# Shaping a minibinder against gluconate 2-dehydrogenase

The starting design is a helical minibinder of 83 residues that rests on its target mainly through its first two helices. The target is gluconate 2-dehydrogenase (acceptor) from Hymenobacteraceae, possibly a single domain of it. Every structure and outcome here is a computed prediction, and none is a laboratory measurement.

Target sequence: MALAFGSLLALPAWADSWSATSIQSLKSYLSSEQEALLAEITETILPATNTPGAKDLKIYTFVHKMIADCYEPEVQENVVKGLATAEQLAKQTYAKTFATCDTKQREEILTTMEISIDPNWASFYKLVKDLTLQGYLTSEYYLTNHTNYKMIPGHFYGCVPAPTPQAQLQK

Starting binder: SFFEYILGMIFELIQLAKGASEEEKREYFEIAYNLIKILTKRPKNAKKVKEILKEAKKELGPEEQKEVDKMINYVEEVEKKNQ

Computed backbone of the complex, before any changes:
Amino acid sequence: MALAFGSLLALPAWADSWSATSIQSLKSYLSSEQEALLAEITETILPATNTPGAKDLKIYTFVHKMIADCYEPEVQENVVKGLATAEQLAKQTYAKTFATCDTKQREEILTTMEISIDPNWASFYKLVKDLTLQGYLTSEYYLTNHTNYKMIPGHFYGCVPAPTPQAQLQK
Amino acid sequence: SFFEYILGMIFELIQLAKGASEEEKREYFEIAYNLIKILTKRPKNAKKVKEILKEAKKELGPEEQKEVDKMINYVEEVEKKNQ
């Protein structure tokens, strides 16, 4: 038996907040509508293919929490404004919500923000893109499929838990 | 807080390197380093990030300690720029 290797290392006292329960609820930084829009933007950046997309992996939750907890208020405010801008561009350009735009229309909206001379638009896009990619790289899906990472029940699940297995849904 | 959850993830990634292949070790360290860069965008977070890195270093072999020292040096440079 690997008892010496099966025991958990003694953690520092401040580590008690590392459990999965420390991420169980969001403070209400974004409205549900704003978070739904963020989810669609992350899916446009990292779409489902033969691998899960950003929505399936719930990467928008990682992006939301990182901005809420790890960035300064002016960045947080620029994200709220950037979400509103993305919706306004969808309305003005296509008479749609962002969610009802097709993939090419969504990409054109995000490109407009990326290449804008307004640095707030460009910084919004760059931040969301960078955090979307980081959320993927720290997801349970990525770690278990690209490393020998093993989920430890009740302890760590990666920064974004893997989606429910599809076999369960087919029954 | 989510900040503290990310500190825990950094610590665990570093500990996972202890038994990993060279390829997996590089991956764990790169992910940890990217998270450190994000957290230290707020310079006030640098002290706690350094504390976790020093703690994570304690039971590593010499090669892994060198990689963690690079992370500590990065955080110390961020602190210097904000003094």
């Amino acid at each position: 038996m690997a008892l010496a290797f099966g025991s958990l290392l003694a953690l520092p006292a401040w580590a008690d907040s590392w459990s999965a329960t420390s991420i169980q609820s969001l403070k209400s930084y974004l409205s549900s509508e704003q978070e739904a829009l963020l989810a669609e933007i992350t899916e446009t950046i990292l779409p489902a293919t033969n691998t899960p997309g950003a929505k399936d992996l719930k990467i928008y939750t990682f992006v939301h929490k990182m901005i809420a907890d790890c960035y300064e208020p002016e960045v947080q405010e620029n994200v709220v404004k950037g979400l509103a801008t993305a919706e306004q561009l969808a309305k003005q350009t296509y008479a749609k919500t962002f969610a009802t735009c097709d993939t090419k229309q969504r990409e054109e909206i995000l490109t407009t923000m990326e290449i804008s001379i307004d640095p707030n638009w460009a910084s919004f896009y760059k931040l969301v893109k960078d955090l979307t990619l980081q959320g993927y790289l720290t997801s349970e899906y990525y770690l278990t499929n690209h490393t020998n990472y093993k989920m430890i029940p009740g302890h760590f699940y990666g920064c974004v838990p893997a989606p429910t297995p599809q076999a369960q849904l087919q029954k | 807080s989510f900040f503290e959850y990310i500190l825990g993830m950094i610590f665990e990634l570093i500990q996972l390197a202890k038994g990993a292949s060279e390829e997996e070790k590089r991956e764990y360290f790169e992910i940890a380093y990217n998270l450190i860069k994000i957290l230290t965008k707020r310079p006030k977070n640098a002290k706690k990030v350094k504390e976790i890195l020093k703690e994570a270093k304690k039971e590593l072999g010499p090669e892994e300690q060198k990689e963690v020292d690079k992370m500590i040096n990065y955080v110390e440079e961020v602190e210097k720029k904000n003094q």

On binder helix 1, F2 lies against target I23, F62, K65, M66 and D69. Helix 2 stretches from target Y142, T147 and N148, past Q134 and T138, to M66, C70 and Y71. Just beyond it, binder R42 forms a salt bridge with target E72.

Each candidate carries swaps in the binder and is compared with the parent sequence, meaning the best design so far.

## 1. G8S/K41Q

G8, on helix 1, only grazes target W18, while K41, at the end of helix 2, rests against target Y71.

The candidate is favored by the calculation and becomes the parent sequence. The binder shifts, bringing its S8 and E4 against target W14, and Q41 keeps the contact with Y71. Serine may steady the helix better than flexible glycine while offering some surface to the tryptophan, but either swap could be responsible.

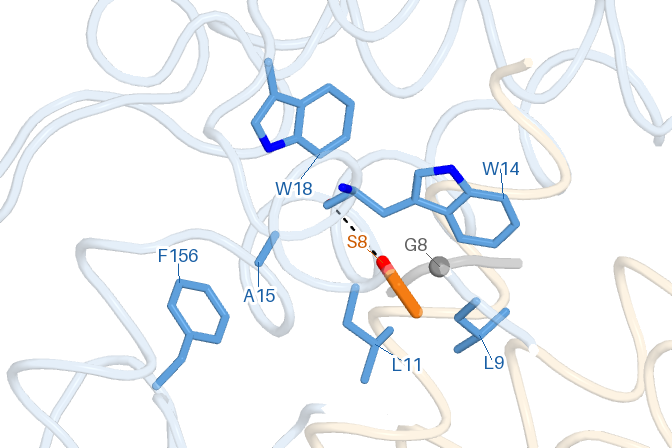
G8S near target W14, A15 and W18, with the old side chain in gray, the new one in orange and target residues in blue. In every panel, a dashed line is a polar contact in that particular model; the description keeps to bonds found in a majority of the models.

## 2. E4L/L35I

E4, on helix 1, now lies against target W14. L35, on helix 2, lightly brushes target F62, M66, Q134 and T138.

The calculation strongly disfavors this pair. L4 meets target W14 and W18, I35 meets target Q134 and T138, and binder Y5 gains a hydrogen bond to the backbone of target G158. These added contacts do not explain the result, though isoleucine, branched close to the backbone, may suit the helix less well.

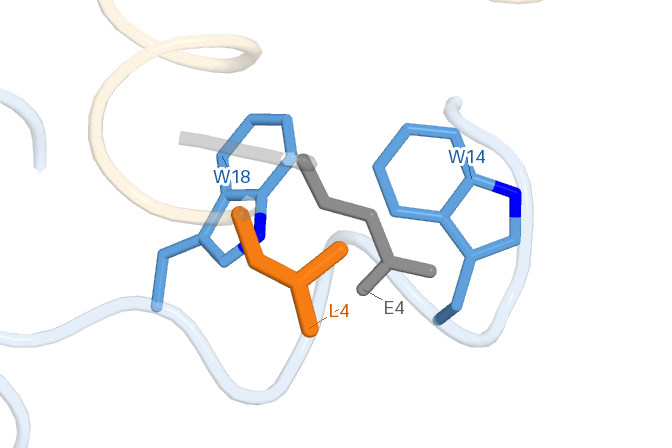
E4L beside target W14 and W18.

## 3. Q41Y/E51L

Q41 sits against target Y71, whereas E51, on helix 3, has no steady partner on the target.

This candidate is strongly disfavored. Y41 still touches Y71, and L51 reaches target W14, while binder E4 moves from W14 to W18 and binder Y5 leaves W18. A bulky ring at 41 or a new hydrophobic patch at 51 may draw the binder into a poorer pose.

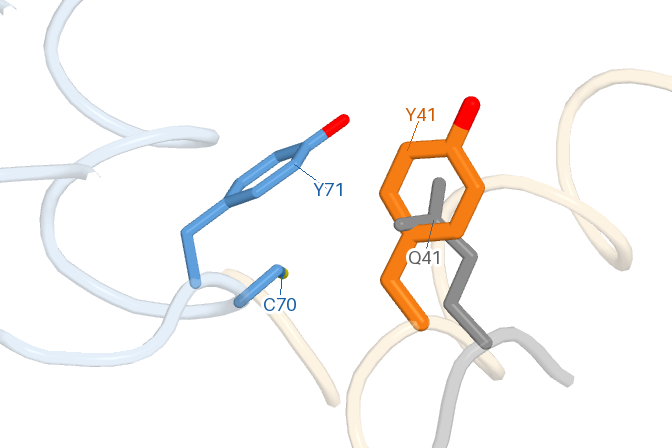
Q41Y with target C70 and Y71.

## 4. F3R/Q15I

Both positions are on helix 1. F3 makes a backbone hydrogen bond with target D69, and Q15 has no lasting contact.

The calculation disfavors the swaps. R3 only skims D69, I15 finds no partner, and binder Y5 loses target W18. Placing arginine near an aspartate does not guarantee a salt bridge, and the lost backbone bond may be the cost here.

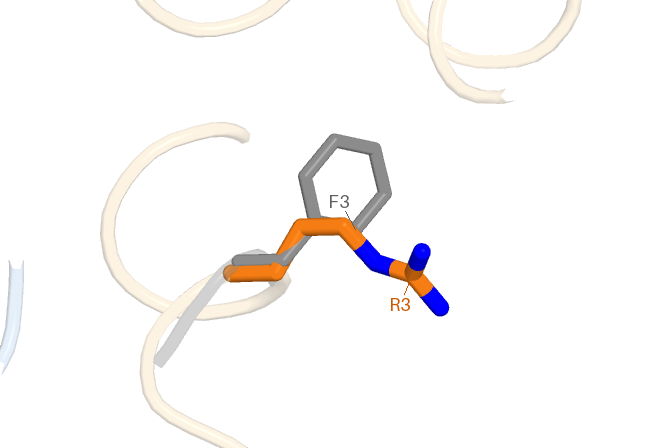
F3R, with the old binder overlaid on the new pose and no target residue near enough to draw.

## 5. F2I/Q15F

F2 nestles among target W18, I23, F62, K65, M66 and D69, with a backbone hydrogen bond to D69. Farther along helix 1, Q15 has no steady contact.

The pair is heavily disfavored. I2 retains only K65, M66 and D69, without the hydrogen bond, and F15 stays unengaged. Binder L39 loses target C70, and the R42 salt bridge breaks. Isoleucine probably cannot fill the space occupied by the flat aromatic ring.

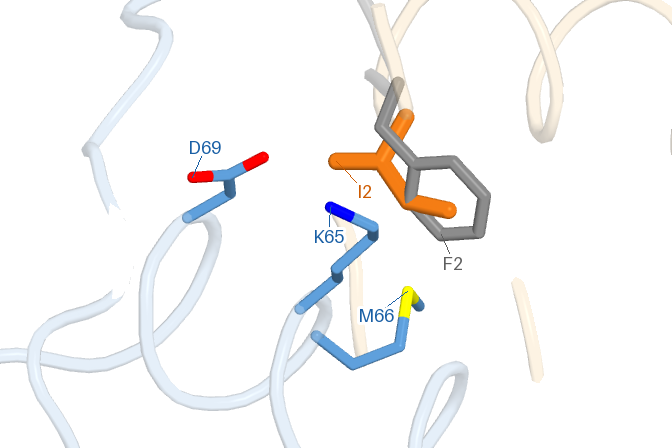
F2I near target K65, M66 and D69, with the old binder overlaid on the new pose.

## 6. M9N/Q41W

M9, on helix 1, contacts target T138, and Q41, on helix 2, contacts target Y71.

The calculation strongly disfavors this candidate and finds no reliable placement for it, so there are no new contacts to interpret. Together with candidate 3, it suggests that aromatic bulk fits poorly at 41. Asparagine, a weak helix former, could also contribute.

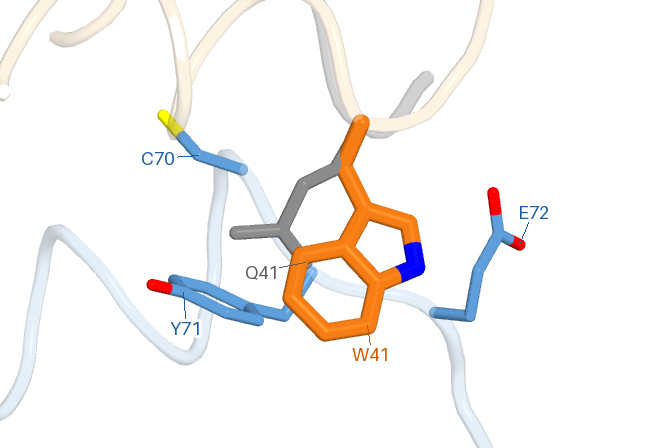
Q41W near target C70, Y71 and E72, with the variant overlaid on the earlier design's pose.

## 7. F2D/Y28L

F2 occupies the patch around target F62, M66 and D69. Y28, on helix 2, leans on target T147.

These swaps are disfavored. L28 keeps the T147 contact, but D2 gives up the ring's packing and puts a negative charge near target D69. Binder L39 again loses target C70. Charge repulsion and lost hydrophobic burial are the likely causes.

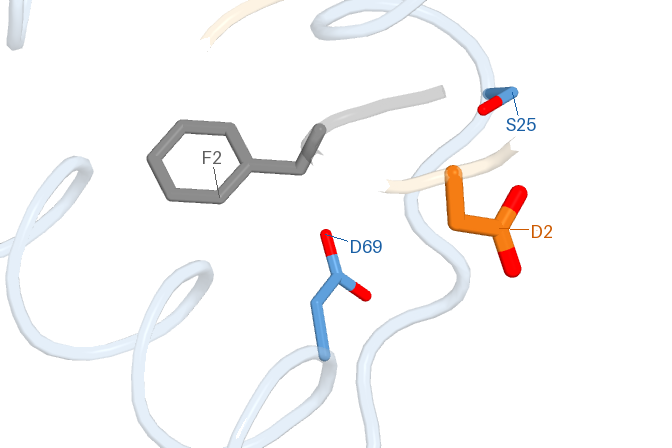
F2D near target S25 and D69, with the old binder overlaid on the new pose.

## 8. F3M/I6L

F3 supplies a backbone hydrogen bond to target D69, and I6, one helical turn later, touches target M66.

The calculation favors the parent over this candidate. L6 still meets M66, but M3 has no steady contact, and binder F2 also loses its backbone bond to D69. Even swaps that stay hydrophobic seem able to move the start of helix 1 out of bonding position.

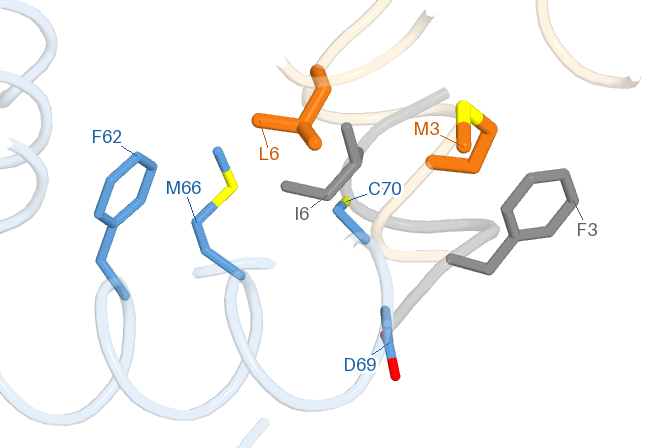
I6L and F3M with target F62, M66, D69 and C70.

## 9. F2W/E24S

F2 reaches from target W18 and I23 across to the helix bearing F62 and M66. E24, early in helix 2, grazes target T147 and Y149.

The candidate is disfavored by a wide margin. W2 keeps target F62, K65, M66 and D69 but loses W18, I23 and the backbone bond, while S24 only brushes target H146 and T147. The site may need phenylalanine's particular shape, since neither smaller side chains nor a larger ring reproduce its contacts.

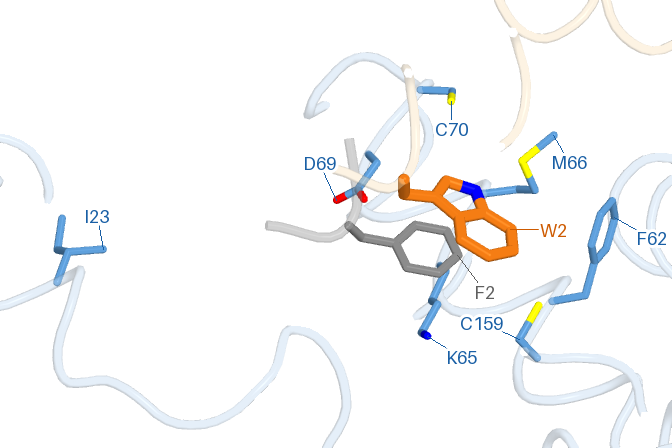
F2W among target I23, F62, K65, M66 and D69.

## 10. E4T/E24M

E4 rests on target W14, and E24 makes only glancing contact with target T147 and Y149.

Replacing these glutamates is disfavored. T4 leaves W14 and just reaches target A15, while M24 skims target H146 and T147. The binder appears to give up packing on the tryptophan without a firm contact in return.

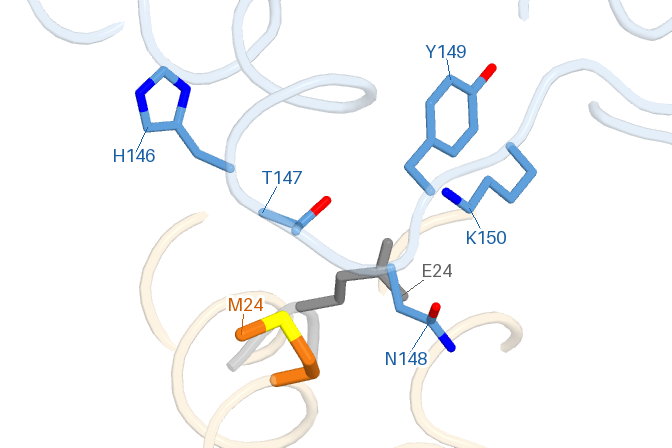
E24M beside the target stretch from H146 to K150.

## 11. I31Q/I52N

I31, in the middle of helix 2, meets target L137. I52, on helix 3, meets target L8.

The calculation disfavors the pair. Q31 touches target L137 and T138, and both it and binder N34 form hydrogen bonds to target Q134. However, N52 has no steady partner and the R42 salt bridge disappears. The new bonds may not repay that loss and the cost of burying polar groups.

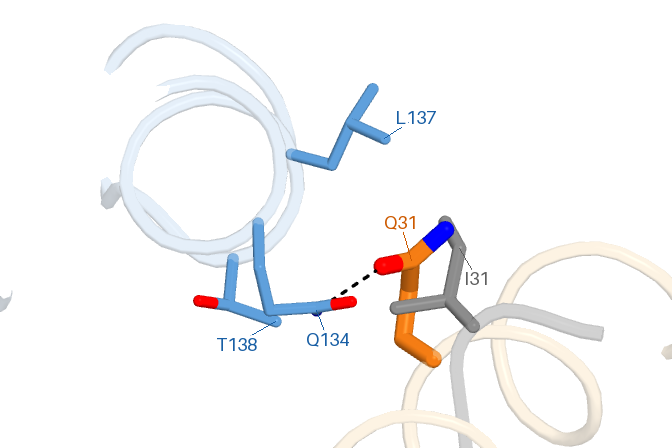
I31Q with target Q134, L137 and T138.

## 12. E4V/E27M

E4 contacts target W14. E27, on helix 2, lies against target Y142 and forms a hydrogen bond with it.

This candidate is neither favored nor disfavored to any clear degree, so the parent sequence stays. V4 meets target A15 and W18, and M27 keeps the Y142 packing without the bond. Binder E12 and K48 gain target F156 and W14, respectively. The added packing may offset the missing bond.

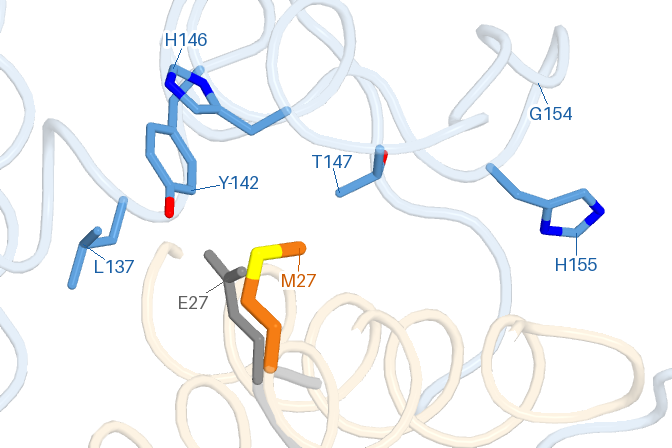
E27M near target L137, Y142, H146 and T147.

## 13. E27D/I38L

E27 bonds to target Y142, while I38, later in helix 2, fits among target M66, Y71 and Q134.

Although chemically conservative, the pair is strongly disfavored. D27 leaves Y142 for target T147 and N148, and L38 trades Y71 for target F62. Binder I6 loses target M66, and binder L39 loses target C70. A shorter acid or a relocated branch may be enough to misalign helix 2.

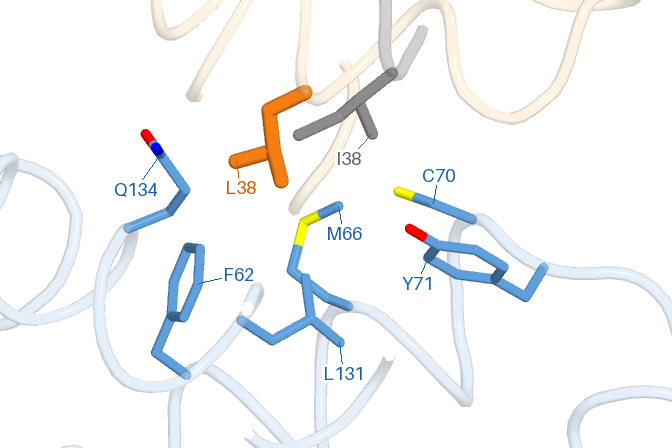
I38L among target F62, M66, Y71 and Q134.

## 14. I31R/I52V

These isoleucines each touch a target leucine: I31 meets L137, and I52 meets L8.

The swaps are disfavored by the calculation. R31 lies along target L137 and T138, V52 moves to target W14, and binder Y5 and M9 gain contact with target G158. As with glutamine in candidate 11, a polar tip at 31 may suit the leucine poorly, although both candidates also alter position 52.

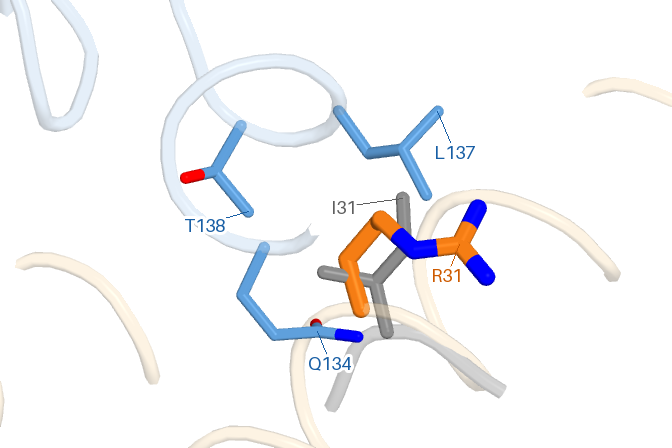
I31R with target Q134, L137 and T138.

## 15. M9K/L16M

On helix 1, M9 touches target T138, and L16 has no steady contact in the parent.

The calculation favors this candidate, which becomes the new parent sequence. The pose shifts, yet K9 has no lasting target contact and M16 only grazes target N148, so their contacts do not explain the gain. The effect may be indirect, through how the helices settle. Methionine is evidently dispensable at 9, which adds some suspicion to Q41W in candidate 6.

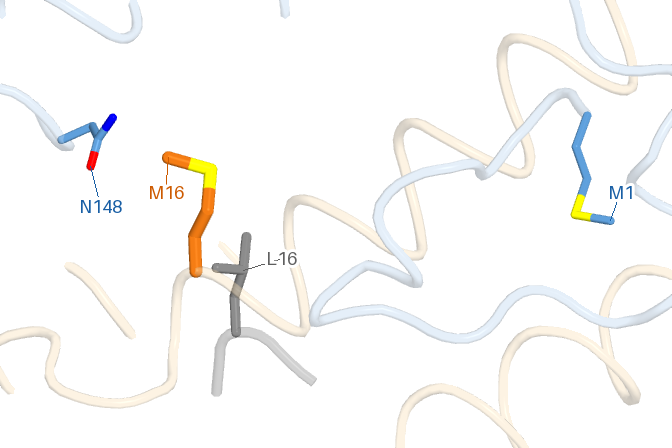
L16M near target M1 and N148.

## 16. I6M/L13I

I6 rests against target M66, while L13, also on helix 1, has no consistent target contact.

The pair is disfavored relative to the new parent. M6 meets target F62 instead of M66, and I13 brushes target T138. Binder F2 and L39 lose their packing on target D69 and C70, and binder Q41 loses a hydrogen bond to target Y71. The longer methionine may displace this end of the interface.

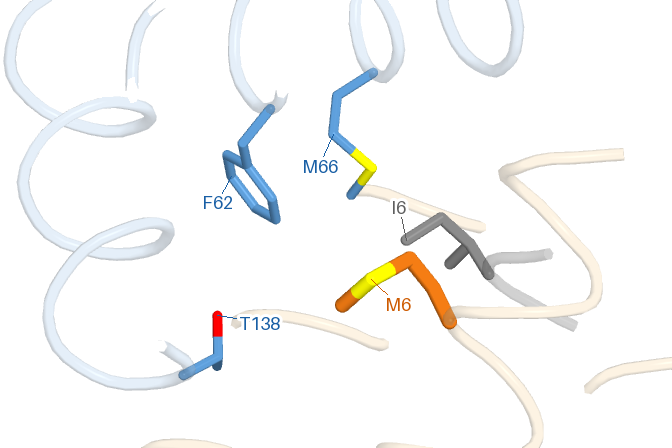
I6M with target F62, M66 and T138.

## The resulting design

The best design overall is candidate 15, which carries G8S/M9K/L16M/K41Q. The calculation strongly favors it over the start, and its interface is predicted with confidence.

Final binder: SFFEYILSKIFELIQMAKGASEEEKREYFEIAYNLIKILTQRPKNAKKVKEILKEAKKELGPEEQKEVDKMINYVEEVEKKNQ

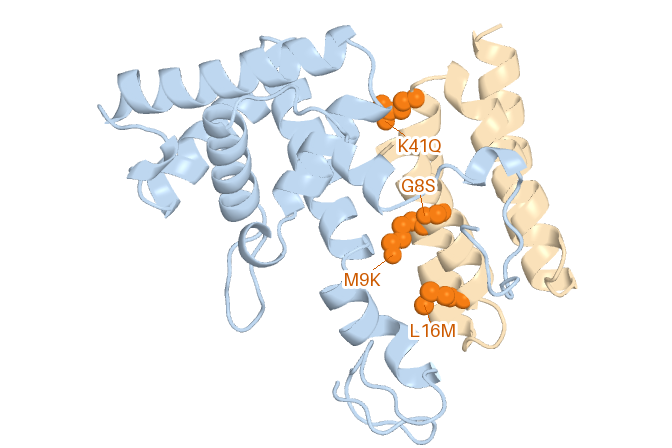
The whole final complex, with the target in pale blue, the binder in pale orange and side chains that differ from the start as orange spheres.

## What this target wants from a binder

Because the swaps come in pairs, preferences at single positions remain inferences. On helix 1, the predictions favor phenylalanine at 2, against target F62, K65, M66 and D69, with its backbone bonded to D69. They also favor isoleucine at 6, against target M66.

On helix 2, they favor a hydrophobic stripe: binder I31 on target L137, L35 on T138, I38 on M66 and Y71, and L39 on C70. Hydrogen bonding side chains flank it. At one end, binder E27 and Y28 bond to target Y142 and T147, although methionine at 27 is tolerated alongside E4V. At the other, binder Q41 bonds to target Y71, and R42 bonds to the target backbone at D69 and Y71 while pairing with E72. The favored swaps at 8, 9 and 16 lie outside this final contact surface.

The predictions disfavor candidates that resize or charge position 2, put an aromatic ring at 41, make 31 polar, or exchange leucine and isoleucine at 6, 35 or 38. Extra contacts near target G158 do not rescue a design. The favored arrangement keeps binder F2, L39 and R42 seated along the target stretch from F62 to E72.